A tyrosine on a helix near the target's C-terminus lay in the midst of the binding site, offering a ring to pack against and a hydroxyl for hydrogen bonding. The target was an antitoxin SocA-like Panacea domain-containing protein from Bacteroidota, and its designed partner was an 89-residue minibinder. All structures and binding effects described here were computed, and none was measured.

Target sequence: MFDIDKSKAINSMLFVLNQLGAEKSDAHKVFKILYFADQKHLVNYGRPITGDTYVKMEYGPVPSFLRNVSEGNEKEGLINKTNKHFLTTSYQYDEEDLSESEVECLKEAIAENKDISFKKLTEKSHDSAWQNAQWRIDYLAMAKAVTNNPDILNYIKINALNEQMCF

Starting binder: MRRRRRRLRNKYDKLVIVRINGVPFYINVGRGVVEVTAPNGASVLVELRNPEDLDRLLELIRNSRRFREVNIDEEGIEQIREAIERHLR

Here is the predicted structure of the unmutated complex.
């Protein structure tokens, strides 16, 4: 199991907000972009970016910690929600907290999804990991939704175990 | 060490998978950092500040009982060296 990296999670969400512009930064889109970026990094580099807990919701996976940040329940004042569930921030992401591979995956997820409708984005996010979950979406299942490569799947398992042993 | 490993991961750039004697080895190469992970989960991480640090990494692998358990030999160590050097450029 991967543990959340709160600094990377916050800076990933800031990166997405900094890139989208106010008109595209609704919470649903931001959260699905983050899900897809975590998924991309997982299958290409063997670790997620954020390590947030994704939960199964009707309209797709939702990162639990970052949802709390977006609602002002964590890190008050960092990210603000407008009347229509749009997210804004006056902060810039911190380059020191995201690796080049993480930024690459965030950029790709933004480019692929920024102009996709709510309905199509929801359908895309209803992948096998979401479908087979009861509540919490498993990171290994997230990887299996987009790859059959046994080498990277084994590396993901290794990294998940090694992170738990690094207390 | 845990804080050091976390900080060093921010320098990772590429994951290279090298098959040695039919099994995958995982090499993270970044800006001044390399991590080599064996299929049994054994792992070595070194900051590459000086040219001899790569030699130190390979020596740590040579002397690792857990790396020997996955049958790493001198040809395999050379493949790891070559993979790292190719991506440092």
């Amino acid at each position: 199991m991967f543990d959340i990296d709160k600094s990377k999670a916050i800076n990933s969400m800031l990166f997405v907000l900094n890139q989208l512009g106010a008109e595209k930064s609704d919470a649903h889109k931001v959260f699905k972009i983050l899900y897809f970026a975590d998924q991309k990094h997982l299958v290409n580099y063997g670790r997620p970016i954020t390590g947030d807990t994704y939960v199964k919701m009707e309209y797709g996976p939702v990162p639990s910690f970052l949802r709390n940040v977006s609602e002002g329940n964590e890190k008050e004042g960092l990210i603000n929600k407008t009347n229509k569930h749009f997210l804004t921030t006056s902060y810039q992401y911190d380059e020191e907290d995201l690796s080049e591979s993480e930024v690459e995956c965030l950029k790709e997820a933004i480019a692929e999804n920024k102009d996709i409708s709510f309905k199509k984005l929801t359908e895309k996010s209803h992948d096998s990991a979401w479908q087979n979950a009861q509540w919490r979406i498993d990171y290994l299942a997230m990887a299996k939704a987009v790859t059959n490569n046994p080498d990277i799947l084994n590396y993901i398992k290794i990294n998940a175990l090694n992170e738990q042993m690094c207390f | 060490m845990r804080r050091r490993r976390r900080r060093l991961r921010n320098k990772y750039d590429k994951l290279v998978i090298v098959r040695i004697n039919g099994v995958p080895f995982y090499i993270n190469v970044g800006r001044g950092v390399v991590e080599v992970t064996a299929p049994n989960g054994a792992s070595v991480l070194v900051e590459l500040r000086n040219p001899e640090d790569l030699d130190r990494l390979l020596e740590l692998i040579r002397n690792s009982r857990r790396f020997r358990e996955v049958n790493i030999d001198e040809e395999g160590i050379e493949q790891i060296r070559e993979a790292i050097e190719r991506h440092l450029r």

That tyrosine, the target's Tyr155, met Leu15, Tyr26, Asn28 and Thr37 on the binder's strands. One helical turn away, the target's Asp151 lay against the binder's Ile17, Pro24 and Tyr26 and paired with its Arg19. The binder's arginine-rich first helix added mostly polar contacts. Each mutant was made from, and compared with, the best design so far, called the reference.

The first mutant changed the binder's Tyr26 to Asn and Gly41 to Phe. Tyr26 had rested against the target's Asp151 and Tyr155 while hydrogen-bonding to Asn154 and the Asp151 backbone, and the backbone of Gly41 had bonded to the target's Asn162. By the model, this mutant was far less likely to bind. It could not be placed reliably on the target. Asparagine probably could not fill the space left by the ring, and phenylalanine may have crowded the glycine site, but the two effects could not be separated.

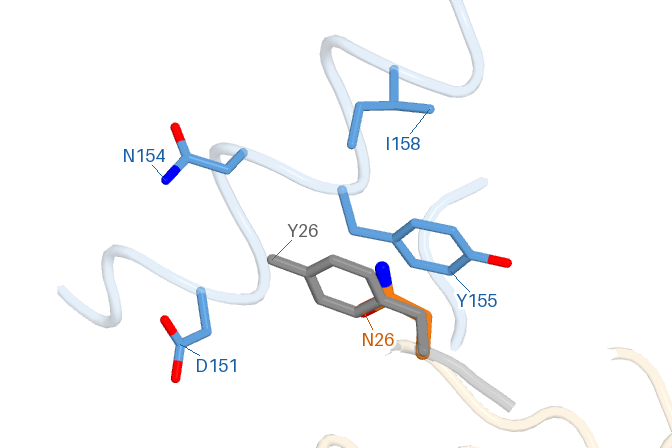
Binder Tyr26 to Asn beside target Asp151, Asn154, Tyr155 and Ile158, with the old side chain gray, the new one orange and the target's residues blue. Only one of the repeated predictions is pictured each time, with dashes for its possible hydrogen bonds; only those that persist from model to model count as bonds in the text.

Tyr26 to Asn was next combined with Tyr12 to His, at a binder loop position that had only grazed the target's Arg47, Ser99, Glu100 and Ser101. Predicted binding again became far less likely, and no dependable arrangement of the complex emerged. Since both mutants shared the loss of Tyr26, suspicion fell on that substitution, although it was never made alone.

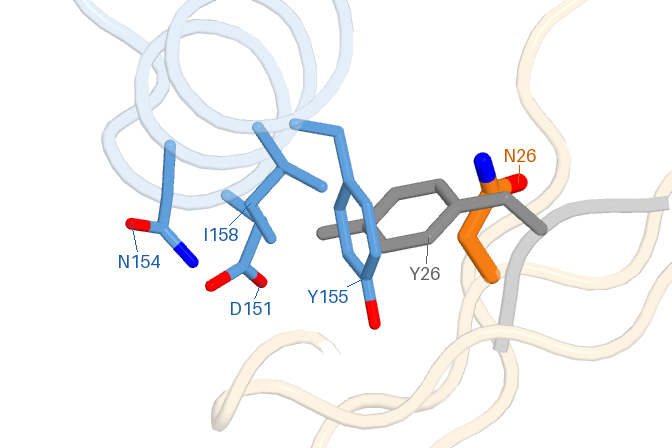
Binder Tyr26 to Asn, with target Asp151, Asn154, Tyr155 and Ile158.

Another mutant changed Arg2 to Lys and Glu35 to Gln. The arginine had lain against the target's Cys166 and Phe167, bonding to the Cys166 backbone, and the glutamate had formed a salt bridge with the target's Arg47. The model found this mutant about as likely to bind as the reference, which was retained. Lys2 paired with the target's Asp3, Gln35 merely brushed its Tyr155, and the binder's Arg9 lost a salt bridge to the target's Glu163. Perhaps the lost pairs were worth little, or the new one compensated.

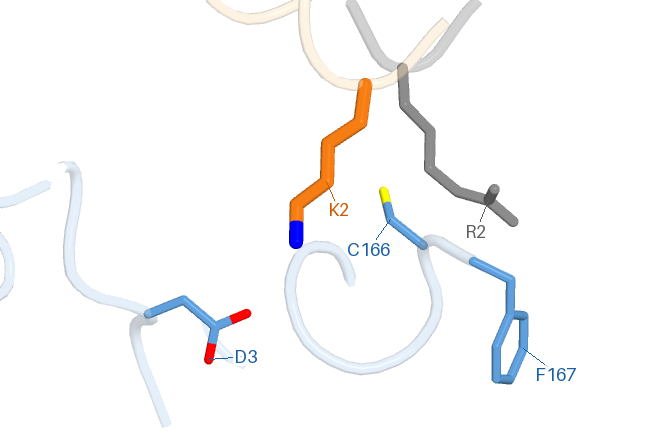
Binder Arg2 to Lys, near target Asp3, Cys166 and Phe167.

The same Arg2 was then changed to Leu, together with Pro24 to Gln, where the proline had sat against the target's Asp151. Binding was less likely by the model. Leu2 still touched the target's Cys166, and Gln24 kept the contact with Asp151 and added a hydrogen bond to it. Position 2 had already tolerated one change, so the cost may have come from losing proline's rigidity. An extra hydrogen bond did not guarantee a better design.

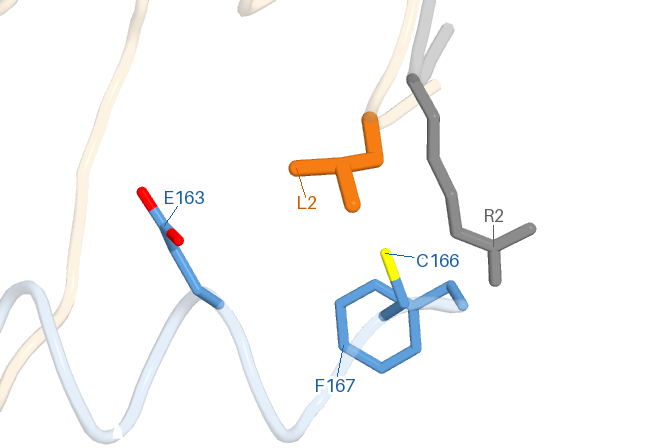
Binder Arg2 to Leu, near target Glu163, Cys166 and Phe167.

Leu15 to Thr was paired with Pro24 to Asn. The leucine had nestled against the target's Tyr45 and Tyr155, and the proline against its Asp151. The model rated the result far less likely to bind and gave no trustworthy picture of the complex. A shorter, more polar threonine would be expected to cover the aromatic rings poorly, though replacing the proline may also have contributed.

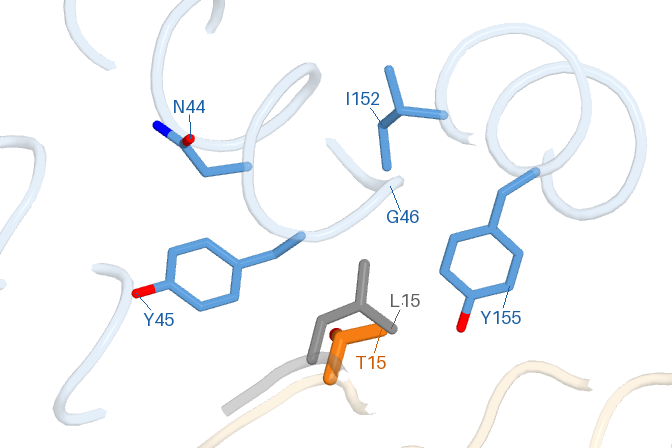
Binder Leu15 to Thr, among target Asn44, Tyr45, Ile152 and Tyr155.

The next substitutions were Arg9 to Gln and Lys14 to Glu. Arg9 had bridged to the target's Glu163 while lying against its like-charged Arg47, and Lys14 had scarcely reached the target's Tyr45. The computed likelihood of binding hardly moved, and neither substitution was kept. Gln9 only skimmed the target's Arg47 and Ser99, and Glu14 remained peripheral. Removing an attraction and a repulsion together may have left the balance unchanged.

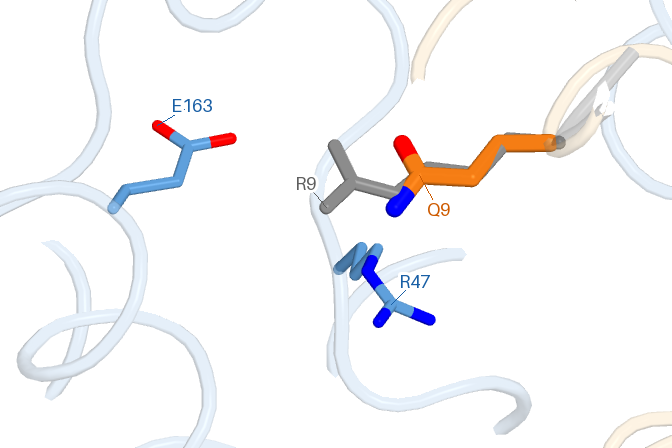
Binder Arg9 to Gln, with target Arg47 and Glu163.

Asn28 to Glu came with Glu85 to Ala. Asn28 had hydrogen-bonded to the target's Tyr155, whereas Glu85, in the binder's fourth helix, had no lasting contact with the target. This mutant was more likely to bind, by the model, and became the reference. Glu28 kept the hydrogen bond, packed against Tyr155 and formed a salt bridge with the target's Arg47. Meanwhile the binder's Glu35 lost its bridge to that arginine, and Gly41 its bond to the target's Asn162. Glutamate's length and charge plausibly let it serve tyrosine and arginine at once, although an indirect contribution from Ala85 could not be excluded.

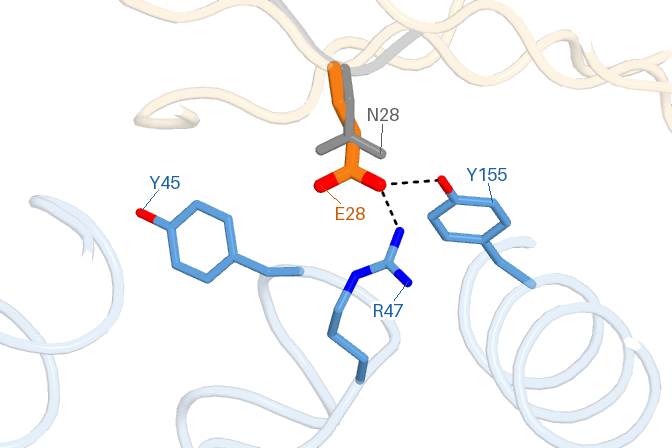
Binder Asn28 to Glu, with target Tyr45, Arg47 and Tyr155.

On this background, Arg2 to Lys was joined by Arg89 to Tyr. In the new reference, Arg2 paired with the target's Asp3, bonded to its Glu163 backbone and touched its Cys166, while the binder's terminal Arg89 had no regular partner across the interface. The modelled prospect of binding stayed about the same, so the reference stood. Lys2 retained only the salt bridge, suggesting that the other interactions of Arg2 were dispensable, and Tyr89 found no stable contact.

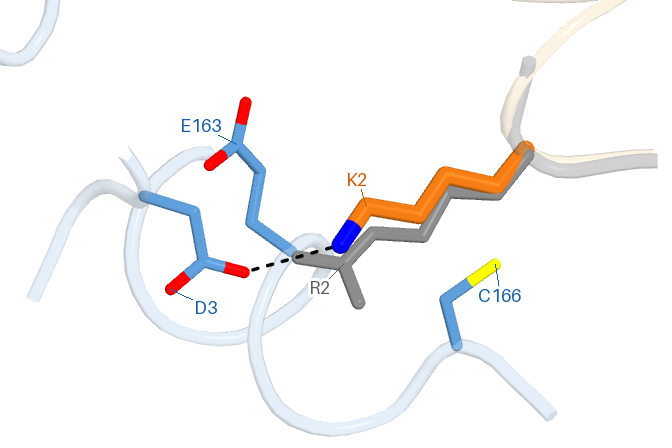
Binder Arg2 to Lys, near target Asp3, Glu163 and Cys166.

A further mutant changed Tyr26 to Phe and returned Glu28 to Asn. Tyr26 had engaged the target's Asp151, Asn154 and Tyr155, and Glu28 its Arg47 and Tyr155. The model judged it less likely to bind. Phe26 preserved the packing but, lacking a hydroxyl, made none of tyrosine's hydrogen bonds. Asn28 kept only the bond to Tyr155, and the original contacts of the binder's Glu35 and Gly41 returned. The reversal at position 28 could alone have explained the decline, leaving the value of the hydroxyl uncertain.

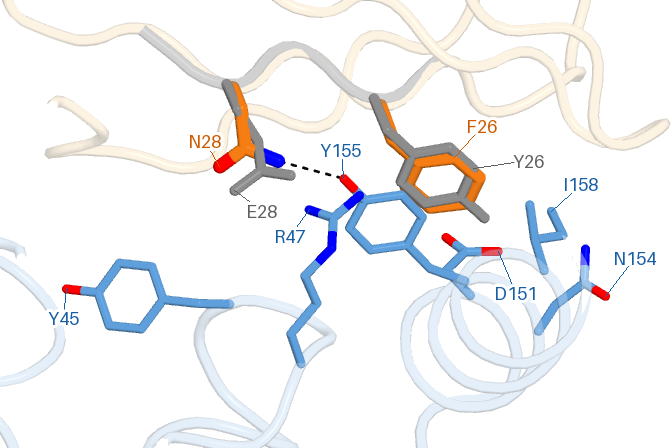
Binder Tyr26 to Phe and Glu28 to Asn, with target Arg47, Asp151, Asn154 and Tyr155.

Next came Arg5 to Gln and Arg31 to Val. Arg5, in the binder's first helix, had no persistent partner on the target, and the loop residue Arg31 now only brushed the target's Glu100. Binding was about equally likely by the model, and the reference was kept. Neither new side chain engaged the target steadily, as would be expected of marginal positions.

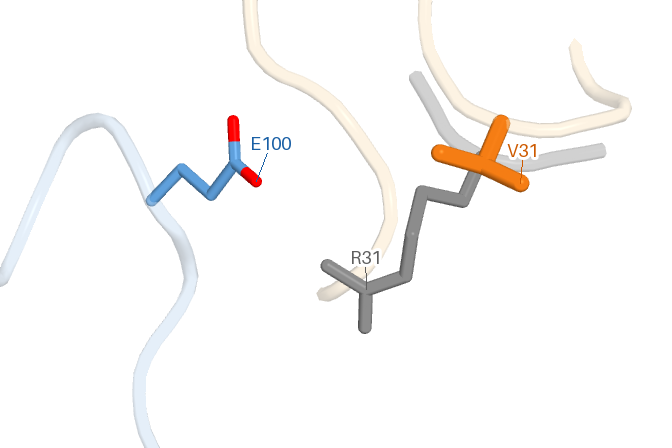
Binder Arg31 to Val, near target Glu100.

Tyr26 to Leu was then combined with Asn10 to Gly. The tyrosine had held its place against the target's Asp151, Asn154 and Tyr155, and Asn10, in the binder's first helix, had hydrogen-bonded to the target's Lys8 and to the backbone of its Glu96. Binding became far less likely in the model, which could not settle on a position for the binder. Leucine probably made a poor substitute for a flat ring, while glycine removed a bonding side chain and may have loosened the helix.

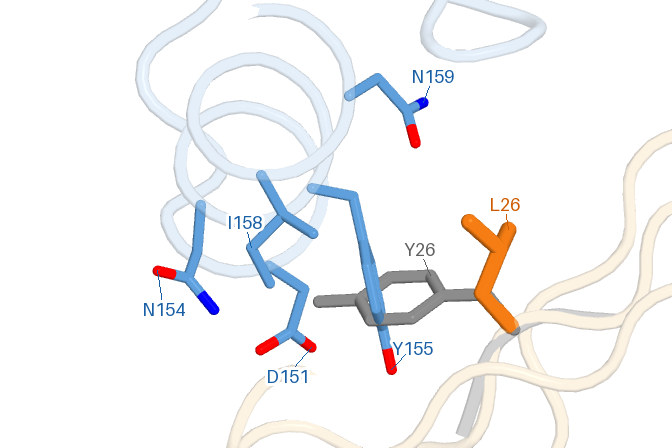
Binder Tyr26 to Leu, with target Asp151, Asn154, Tyr155, Ile158 and Asn159.

Arg2 to Glu and Arg5 to Lys both fell in the first helix, where Arg2 had met the target's Asp3, Glu163 and Cys166 and Arg5 had no lasting partner. The predicted chance of binding was essentially unchanged, and neither was carried forward. Glu2 kept only the packing against Cys166, and Lys5 stayed unengaged. Tolerance of a reversed charge suggested that the Asp3 salt bridge mattered little.

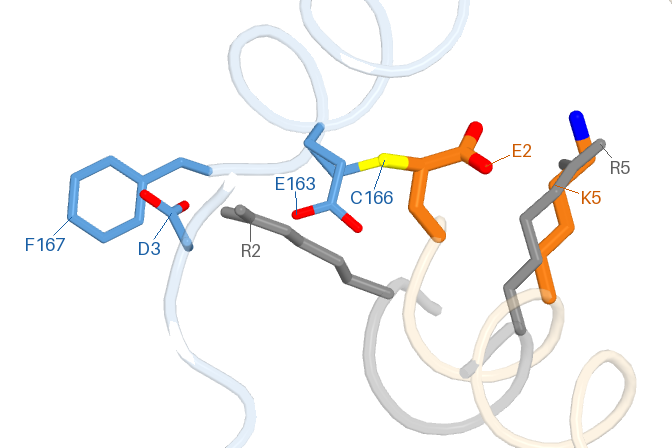
Binder Arg2 to Glu and Arg5 to Lys, with target Asp3, Glu163, Cys166 and Phe167.

Arg9 to Phe was accompanied by Pro39 to Leu. Arg9 had lain against the target's Arg47 and paired with its Glu163, while the loop proline had grazed its Asn154 and Ile158. By the model, this mutant was less likely to bind. Phe9 made no stable contact, and Leu39 settled against Asn154. The binder's Arg2 lost its salt bridge and Asn10 both hydrogen bonds, while its Tyr12 and Asp13 gained bonds to the target's Ser99 and Glu100, respectively. The first helix may have shifted, though either substitution could have caused the decline.

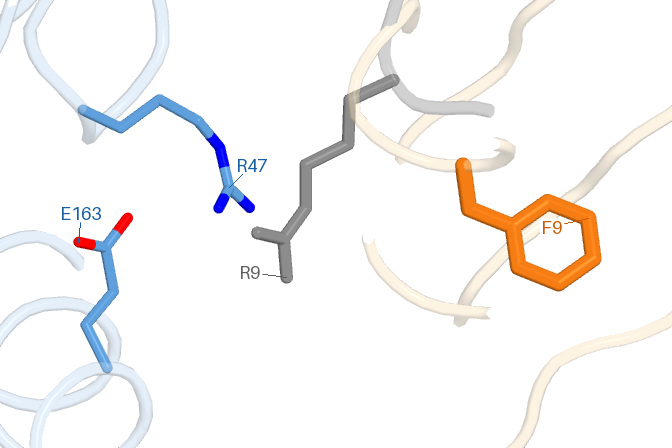
Binder Arg9 to Phe, with target Arg47 and Glu163.

Arg3 to Glu, in the first helix, was tried with Ser43 to Val, in the fourth strand. Neither old residue had touched the target consistently. The model found binding more likely, and this mutant became the reference. Glu3 remained unengaged, and Val43 just reached the target's Asn162. Elsewhere, the binder's Met1 and Arg6 gained packing against the target's Phe167 and Asp5, respectively, and Glu35 regained its bridge to the target's Arg47. The benefit may have been indirect, since glutamate could ease repulsion within an arginine-rich helix and valine suits a strand.

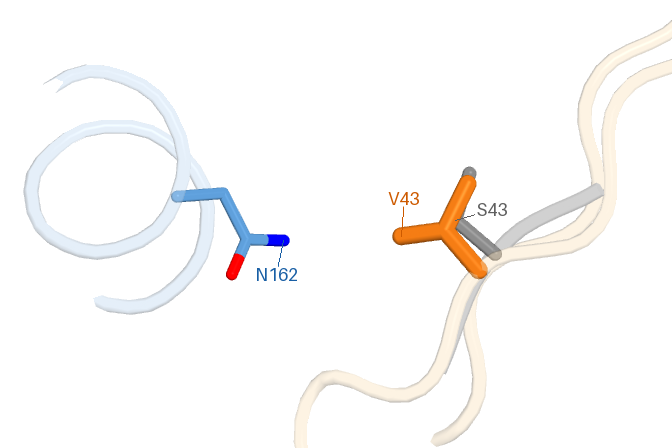
Binder Ser43 to Val, near target Asn162.

Arg2 to Lys was then paired with Tyr12 to Leu. Arg2 had bridged to the target's Asp3 and touched its Cys166, and Tyr12 had skimmed its Arg47, Ser99, Glu100 and Ser101. This mutant was more likely to bind by the model, and both substitutions were kept. Lys2 scarcely reached Asp3, and Leu12 lightly touched Arg47, Ser99 and Ser101. The binder's Arg31 regained a salt bridge to the target's Glu100, but Arg9 lost its bridge to the target's Glu163. The binder's Arg6 and Asn10 also lost some packing, and Arg6 approached the target's like-charged Lys8. These contacts did not clearly explain the gain. Earlier neutral results with Lys2 hinted at a role for Leu12, which was never tested alone.

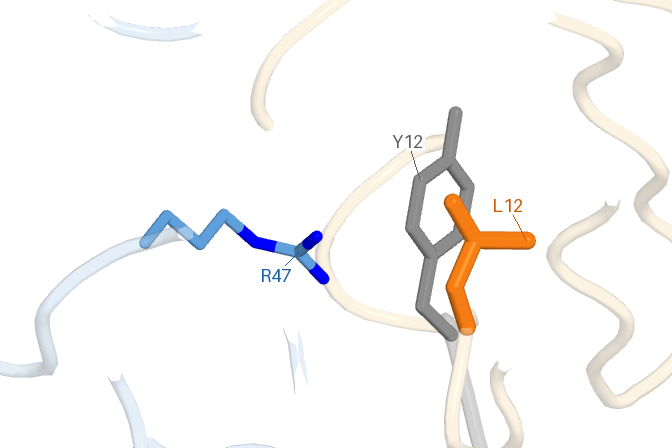
Binder Tyr12 to Leu, near target Arg47.

That mutant was the best design overall, far more likely to bind than the start by the model, with a confidently predicted interface. It carried Arg2 to Lys, Arg3 to Glu, Tyr12 to Leu, Asn28 to Glu, Ser43 to Val and Glu85 to Ala.

Final binder: MKERRRRLRNKLDKLVIVRINGVPFYIEVGRGVVEVTAPNGAVVLVELRNPEDLDRLLELIRNSRRFREVNIDEEGIEQIREAIARHLR

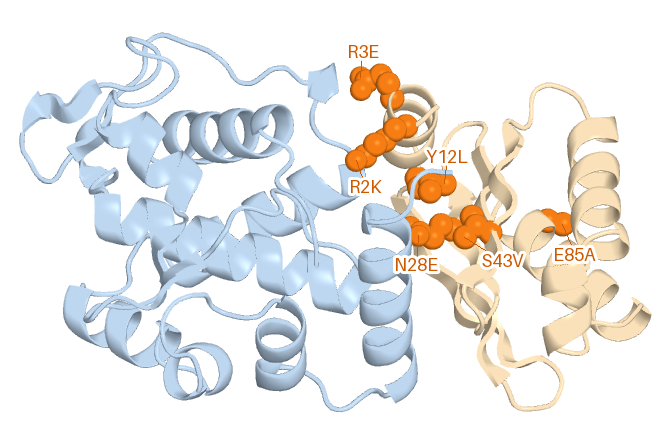
The final complex, with the target pale blue, the binder pale orange and the side chains that differ from the start as orange spheres.

For this target, the predictions favored binder strands that covered its Asp151 and Tyr155. They favored an aromatic ring, probably tyrosine, at binder position 26, hydrophobic leucine at 15 against the target's Tyr45 and Tyr155, proline at 24, and glutamate at 28 to reach both its Tyr155 and Arg47. The binder's Ile17, Arg19 and Thr37 completed this surface but were never varied, and Asn10 supplied hydrogen bonds from the first helix. At the margins, the binder's Glu3, Leu12 and Val43 accompanied gains, while positions 2, 5, 31 and 89 tolerated change. Because all substitutions came in pairs, these individual assignments remained inferences. The predictions went against mutants with a non-aromatic residue at 26, polar replacements at 15 or 24, glycine at 10, leucine at 39, or phenylalanine at 9 or 41.